A binder for this site on a nucleoside 2-deoxyribosyltransferase from unclassified candidate division Zixibacteria has to cover greasy side chains without stranding the polar groups around them. The target presents Phe62, Leu84, Ile88, Trp91 and Ile111 alongside Arg59, Arg95, Asn109 and stretches of loop backbone. Any polar group that loses its water needs a new partner.

Target sequence: MKIFLGGIIQGSNVGSEICNQNYREQIKNILRKKYPDVEIFDPFEDHRHSVNYDDAQARRTFSMHLDELKSSDLMIAYLPQASLGTAIEMWEACRNGVPIVSISPLTTNWIVRFLTDKNFETIDSFEIFVIKNDLRKLFNRDQGHYRKIGEKV

Starting binder, 65 residues: SDEKFEKLLKQFRKELEQLIDFVDKEDREIFAGLVASLYQEAYGVKTEEEKKRLQEVAKEVVESQ

Predicted complex (target, then binder):
Amino acid sequence: MKIFLGGIIQGSNVGSEICNQNYREQIKNILRKKYPDVEIFDPFEDHRHSVNYDDAQARRTFSMHLDELKSSDLMIAYLPQASLGTAIEMWEACRNGVPIVSISPLTTNWIVRFLTDKNFETIDSFEIFVIKNDLRKLFNRDQGHYRKIGEKV
Amino acid sequence: SDEKFEKLLKQFRKELEQLIDFVDKEDREIFAGLVASLYQEAYGVKTEEEKKRLQEVAKEVVESQ
């Protein structure tokens, strides 16, 4: 099982300030405890210093992240606030049939509601779900049609 | 404040201009509108004028592509 861990490295904040990244380790620990052999692609681990990249480096890096996403079994999207990069990843996951589990307090937002297969308001509620359930049941949906924006019923 | 919102609007435009071409051309109008709504909700934009301005920026960026 391959999981893409999407989330804010640098949100819509002004400047090059890096957001707190402890959520990535918390989520990875939850997943590895349940799925010891899980492969997790973490864009932050791959490019820790991406905030310092010039535009061309940043674009190439983001393009590579999208390629990794398209080959993943599941996206976990951490969206505590707006992130255009995370929103594009979620859009591309949806367009490529990659199921999305989001962790976001933005429960009424259409991106969270319509692009994701399951949303959790907090990491703690995500942990409780992972303990009690199997995320792999999201991979094999015969009717994954209703997850895409603008799809016919 | 007005200064906070104007800063948000400038950053939103800049990011969208830099990244929107990763979205297929036929999807850009819908996607940009959805992301404007995401920014509105995440940053607590409540006035109809500010909401409208976010949507207008999204449309302008897409049309300039």

The binder meets this surface with two helices and their connecting loop. Structures and outcomes here are computed, and experiments might show different effects. Every replacement is in the binder, and each mutant is made from and compared with the baseline, the best design so far.

## Positions 27, 31 and 38

The first mutant has isoleucine in place of Asp27, tryptophan in place of Phe31 and asparagine in place of Leu38, all in the second helix. On the target, Asp27 pairs with Arg95 and touches Trp91, Phe31 rests on Leu84, Ala87, Ile88 and Trp91, and Leu38 meets Ala82, Asn109 and Ile111.

It ranks far lower, with no reliable bound arrangement. Removing a charge pair, enlarging a packed ring and adding polarity at a greasy contact could each be responsible.

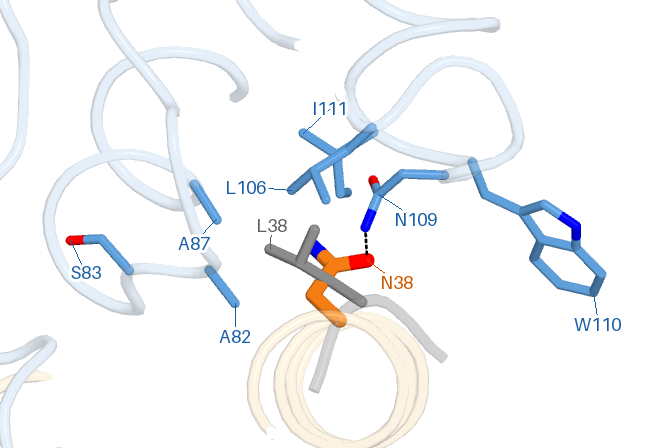
Asparagine (orange) in place of Leu38 (gray), with target residues including Ala82, Asn109 and Ile111 in blue. The close-ups each come from a single predicted structure, whose polar contacts are dashed; the text counts only contacts that most of the models share.

## Positions 15, 18 and 43

This mutant puts phenylalanine in place of Glu15, tyrosine in place of Gln18 and phenylalanine in place of Tyr43. Gln18, in the first helix, makes a backbone hydrogen bond with the target's Arg59. Glu15 only grazes the target's Gly11 and Leu84, and Tyr43 its Ser12 and Ala82.

The combination is predicted to impair binding severely, and its placement is uncertain. The original contacts do little to explain so large a loss.

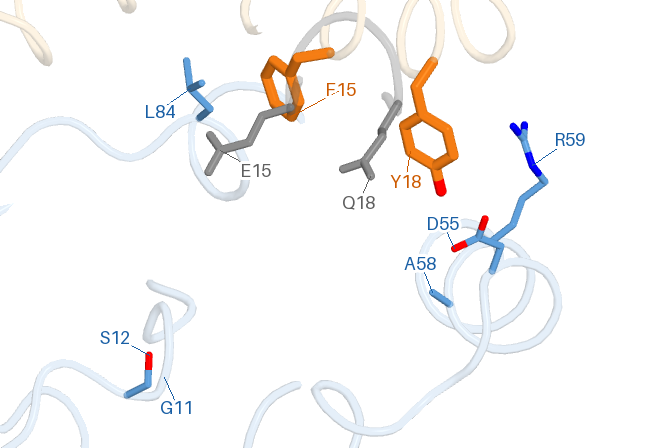
Tyrosine in place of Gln18 and phenylalanine in place of Glu15, with target Gly11, Arg59 and Leu84.

## Positions 31 and 39

Glutamate in place of Phe31, the ring on the target's hydrophobic patch, accompanies phenylalanine in place of Tyr39, which touches target Ala82.

The mutant underperforms badly in silico and finds no dependable pose. Burying a carboxylate among nonpolar groups is the likelier cost, though the lost tyrosine hydroxyl may contribute.

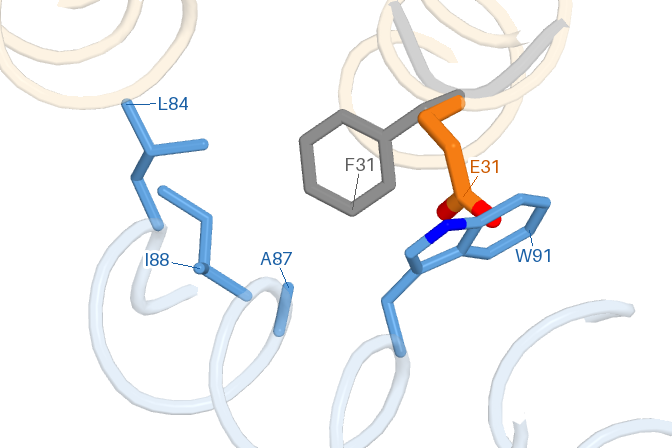
Glutamate in place of Phe31, overlaid on the baseline pose with target Leu84, Ala87, Ile88 and Trp91.

## Positions 26 and 42

Here the second helix takes glutamine in place of Glu26, which has no lasting target contact, and leucine in place of Ala42, which sits against target Gln81 and Ala82.

The pair is predicted to destabilize the complex greatly. Gln26 stays clear, while Leu42 keeps both neighbors and reaches target Leu106. Added contact evidently need not mean better fit, and leucine may be too bulky here.

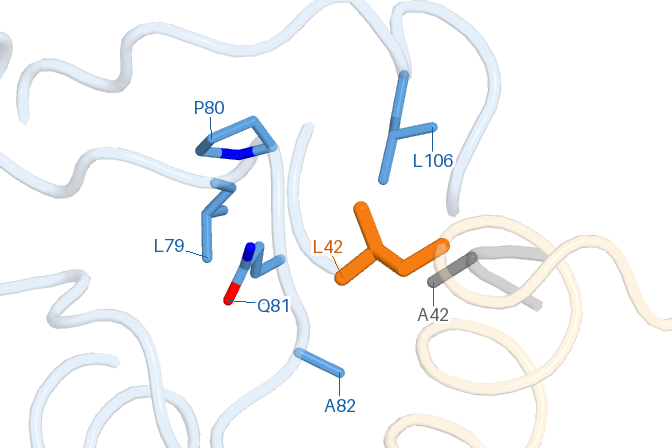
Leucine in place of Ala42, with target Gln81, Ala82 and Leu106.

## Positions 22 and 31

Leucine in place of Phe22 comes with tyrosine in place of Phe31. From the first helix, Phe22 spans the target's Arg59, Phe62, Ser63 and Leu66, while Phe31 covers the patch around its Ile88.

This mutant ranks much lower. Leu22 retains only Phe62. Tyr31 keeps its packing and hydrogen-bonds to the target backbone at Leu84 and Ile88. Lost coverage at 22 and a hydroxyl in greasy surroundings are both plausible costs.

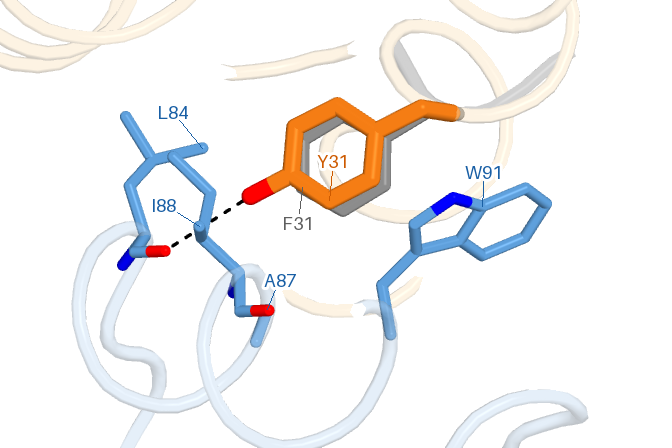
Tyrosine in place of Phe31, with target Leu84, Ala87, Ile88 and Trp91.

## Position 41

The sole replacement is aspartate in place of Glu41, a second-helix residue that touches and hydrogen-bonds to target Asn109.

It is predicted to improve binding and becomes the baseline. Asp41 keeps the hydrogen bond with one methylene fewer, so it may give up less freedom of motion on binding.

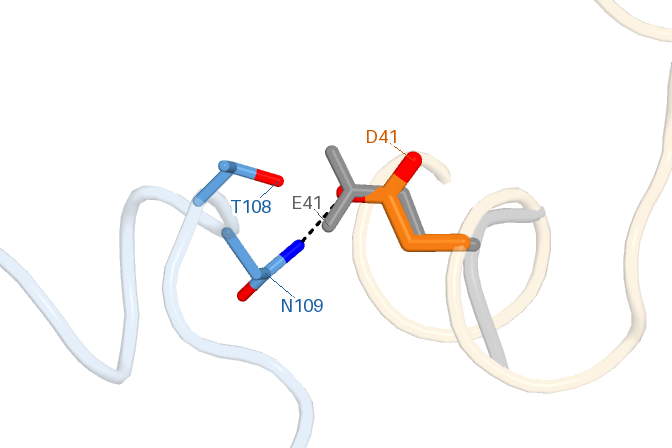
Aspartate in place of Glu41, with target Thr108 and Asn109.

## Position 15

The first helix receives aspartate in place of Glu15, which brushes target Leu84.

The rank is essentially unchanged, and Glu15 stays. Asp15 lies more firmly against Leu84, but a carboxylate probably gains little from a hydrocarbon neighbor.

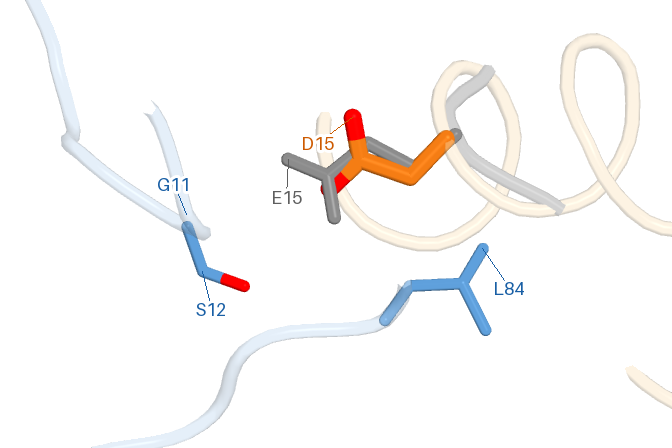
Aspartate in place of Glu15, with target Gly11, Ser12 and Leu84.

## Position 38

This mutant carries alanine in place of Leu38, which in the baseline nestles among target Leu79, Ala82, Asn109 and Ile111.

A large impairment of binding is predicted. Ala38 makes a backbone hydrogen bond with Asn109 but packs only against Ile111, and the binder's Asp41 loses its own bond to Asn109. A methyl group probably leaves this hollow underfilled.

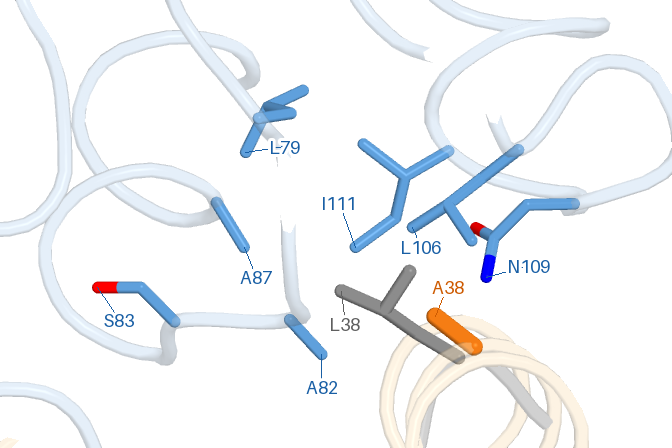
Alanine in place of Leu38, with target Leu79, Ala82, Asn109 and Ile111.

## Position 43

Histidine in place of Tyr43 changes a second-helix ring that leans on target Ala82.

The mutant performs about as well in silico, and tyrosine is retained. His43 scarcely reaches Ala82, which suggests that this contact contributes little.

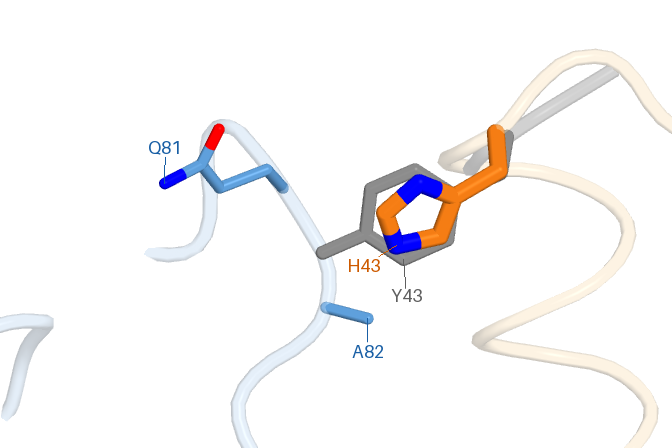
Histidine in place of Tyr43, with target Gln81 and Ala82.

## Positions 23 and 37

Isoleucine in place of Val23, in the loop, joins asparagine in place of Ser37, in the second helix. Val23 just reaches target Ile88 and Trp91, and Ser37 skims target Asn109.

The mutant outperforms the baseline in silico, and both replacements carry forward. Ile23 settles onto Ile88 and Trp91. Asn37 makes side-chain and backbone hydrogen bonds with Asn109, and touches target Trp110 while bonding to its backbone. Each longer side chain seems to close a gap with matching chemistry, but their shares cannot be separated.

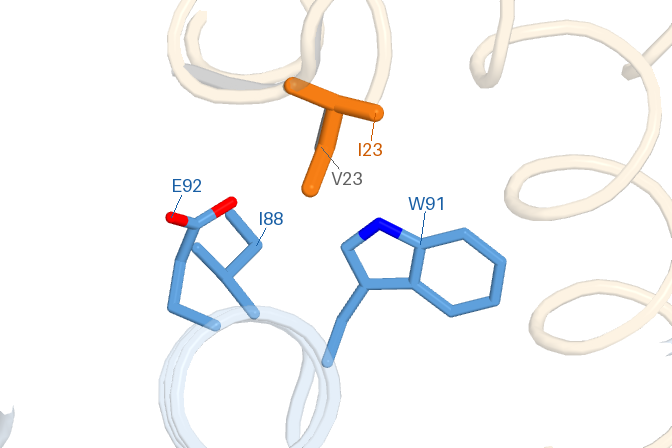
Isoleucine in place of Val23, with target Ile88, Trp91 and Glu92.

## Positions 31, 34 and 39

The second helix takes methionine in place of Phe31, phenylalanine in place of Leu34 and arginine in place of Tyr39. On the target, Phe31 covers Leu84, Ala87, Ile88 and Trp91, Leu34 meets Trp91, Trp110 and Ile111, and Tyr39 touches Ala82.

Together they rank lower. Met31 loses Leu84, Phe34 trades Trp91 for target Phe114, Leu115 and Ile149, and Arg39 bonds to the Ala82 backbone and touches Leu84. The binder's Asn37 also loses its bonds to Asn109, so repacking may cost more than the new contacts return.

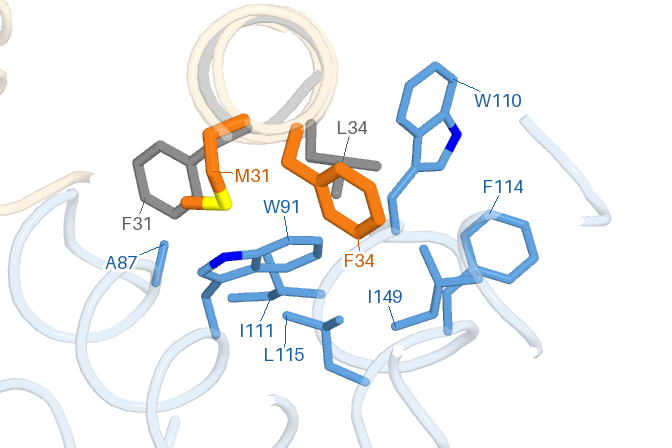
Phenylalanine in place of Leu34 and methionine in place of Phe31, with target Trp91, Trp110, Ile111 and Phe114.

## Positions 17, 24 and 42

This mutant combines glutamine in place of Glu17, glutamate in place of Asp24 and serine in place of Ala42. Glu17 has no persistent target contact, Asp24 in the loop forms a salt bridge with target Arg95, and Ala42 adjoins target Gln81 and Ala82.

The set is predicted to stabilize the complex, and all three enter the baseline. Gln17 remains free, Glu24 gives up the salt bridge, and the binder's Ile30 now meets target Gly150. Ser42 keeps its packing and hydrogen-bonds to the Ala82 backbone. A small hydroxyl may suit a space too tight for leucine, although serine is not tested alone.

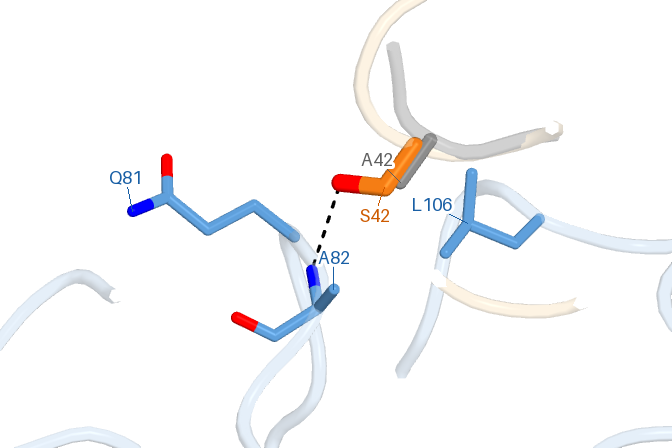
Serine in place of Ala42, with target Gln81, Ala82 and Leu106.

## Position 39

Arginine in place of Tyr39, the ring against target Ala82, is now tried by itself.

Binding is predicted to be impaired. Arg39 hardly touches Ala82, and the backbone bond seen earlier is absent. A flexible, charged chain probably covers this spot less well than a ring.

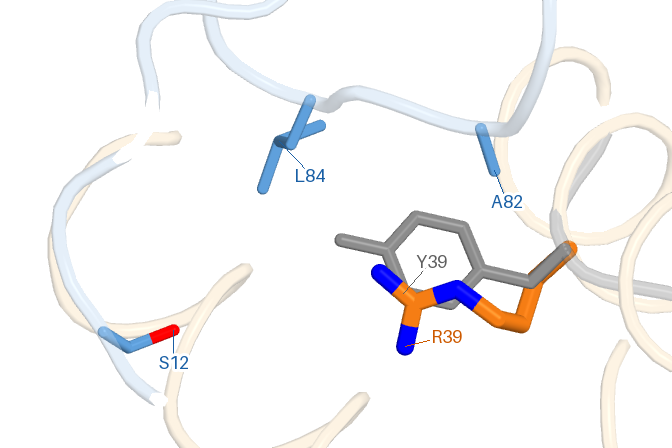
Arginine in place of Tyr39, with target Ser12, Ala82 and Leu84.

## Positions 30, 38 and 43

The replacements are proline in place of Ile30, valine in place of Leu38 and phenylalanine in place of Tyr43. On the target, Ile30 touches Gly150, Leu38 meets Ala82, Asn109 and Ile111, and Tyr43 skirts the loops around Ser12 and Ala82.

The mutant underperforms in silico. Pro30 meets target Trp91, Phe43 loses contact, and both Val38 and the binder's Asn37 let go of Asn109. Proline may distort the helix, and valine may be too short.

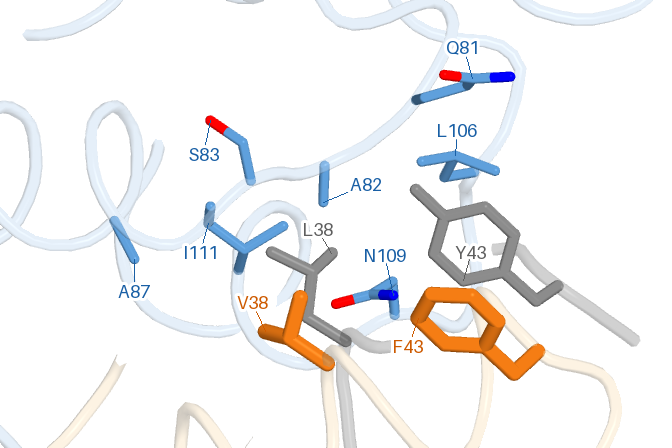
Valine in place of Leu38 and phenylalanine in place of Tyr43, with target Ala82, Asn109 and Ile111.

## Positions 23 and 38

Glutamate in place of Ile23 is paired with lysine in place of Leu38. Ile23 lies on target Ile88 and Trp91, and Leu38 between target Ala82, Asn109 and Ile111.

The pair is predicted to destabilize the complex severely, and no credible pose emerges. Both put charge at largely nonpolar contacts, where shedding water is likely to be expensive.

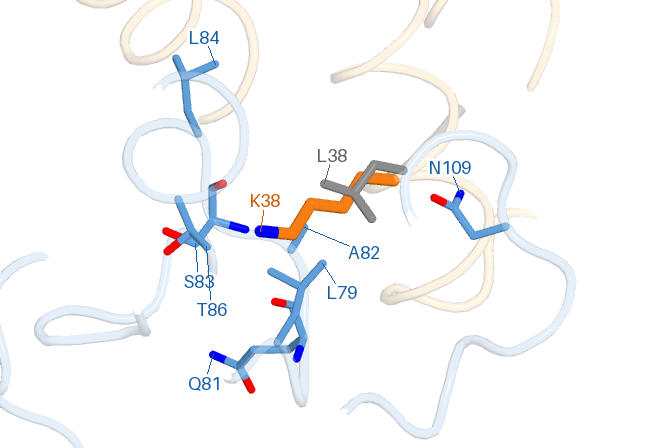
Lysine in place of Leu38, overlaid on the baseline pose with target Leu79, Ala82 and Asn109.

## Position 11

Threonine in place of Gln11 alters a first-helix residue in glancing contact with target Ser12.

No real change in binding is predicted, and Gln11 stays. Thr11 makes no lasting contact, so the original touch appears dispensable.

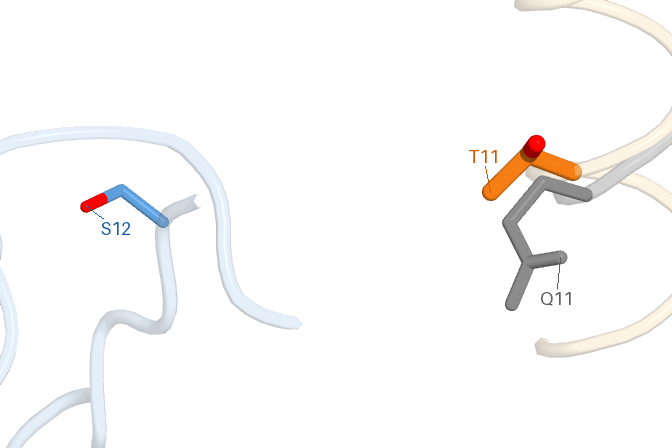
Threonine in place of Gln11, with target Ser12.

## Position 39 again

This time the second helix has proline in place of Tyr39, the neighbor of target Ala82.

It ranks far below the baseline. Pro39 loses the target, and the binder's Asn37 and Leu38 both part from target Asn109. Beyond removing the aromatic ring, proline lacks a backbone NH and probably disturbs the helix that positions them.

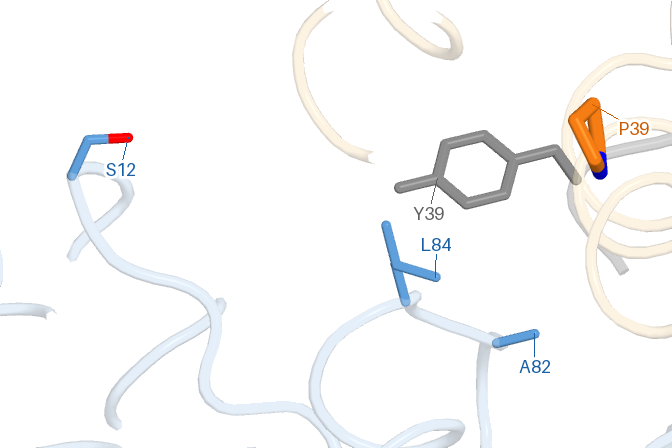
Proline in place of Tyr39, with target Ser12, Ala82 and Leu84.

## Positions 21 and 37

Tryptophan in place of Asp21 accompanies valine in place of Asn37. Asp21, in the first helix, pairs with target Arg59, while Asn37 bonds to target Asn109 and touches Trp110.

These replacements are predicted to impair binding. Trp21 lies against Arg59 without the salt bridge, and Val37 only grazes Asn109. Either lost polar interaction could account for the decline.

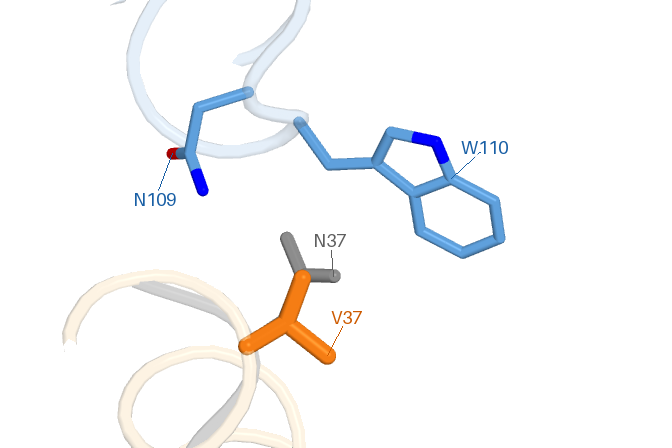
Valine in place of Asn37, with target Asn109 and Trp110.

## Position 38 again

Methionine in place of Leu38 changes the side chain held among target Ala82, Asn109 and Ile111.

The mutant ranks lower. Met38 keeps those neighbors, adds target Ser83 and Ala87, and makes a backbone hydrogen bond with Asn109. The contacts do not explain the loss, though methionine's flexibility may make it a poorer fit than branched leucine.

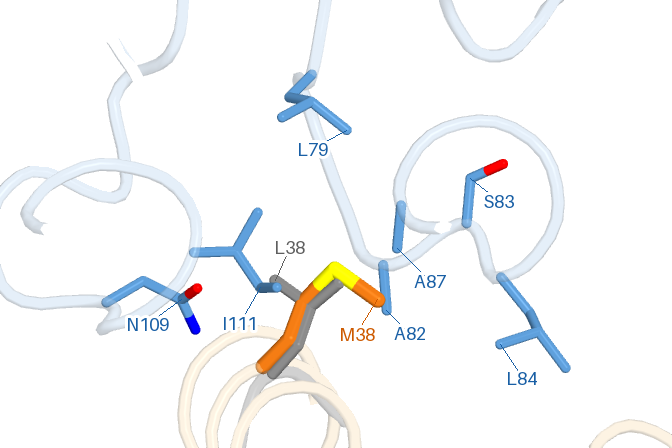
Methionine in place of Leu38, with target Ala82, Ser83, Ala87, Asn109 and Ile111.

## What the target asks of a binder

The best design carries Gln17, Ile23, Glu24, Asn37, Asp41 and Ser42. It ranks far higher than the starting binder, and its interface is predicted with confidence.

Final binder: SDEKFEKLLKQFRKELQQLIDFIEKEDREIFAGLVANLYQDSYGVKTEEEKKRLQEVAKEVVESQ

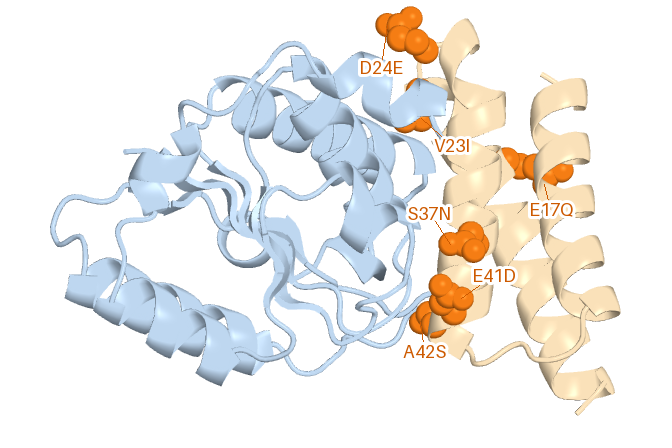
The final complex, with the target pale blue, the binder pale orange and side chains that differ from the start as orange spheres.

The predictions favor a hydrophobic center. Binder Leu16, Leu19, Phe31 and Val35 gather around target Leu84, Ile23 and Leu34 adjoin target Trp91, and Phe22 covers the surface around target Phe62. The rings at 22 and 31 look worth keeping, though neither is changed alone. Single replacements give firmer evidence for leucine at 38 and tyrosine at 39.

At the edges, the predictions favor compact polar partners: binder Asn37 and Asp41 for target Asn109, and Ser42 for the target's Ala82 backbone. Binder Asp21 and Asp27 remain paired with target Arg59 and Arg95, while positions 11, 15 and 43 tolerate the modest single changes tried. The computed results argue against charge in the hydrophobic center, bulk at 42, proline within the second helix, and choosing a side chain merely because it touches more of the target.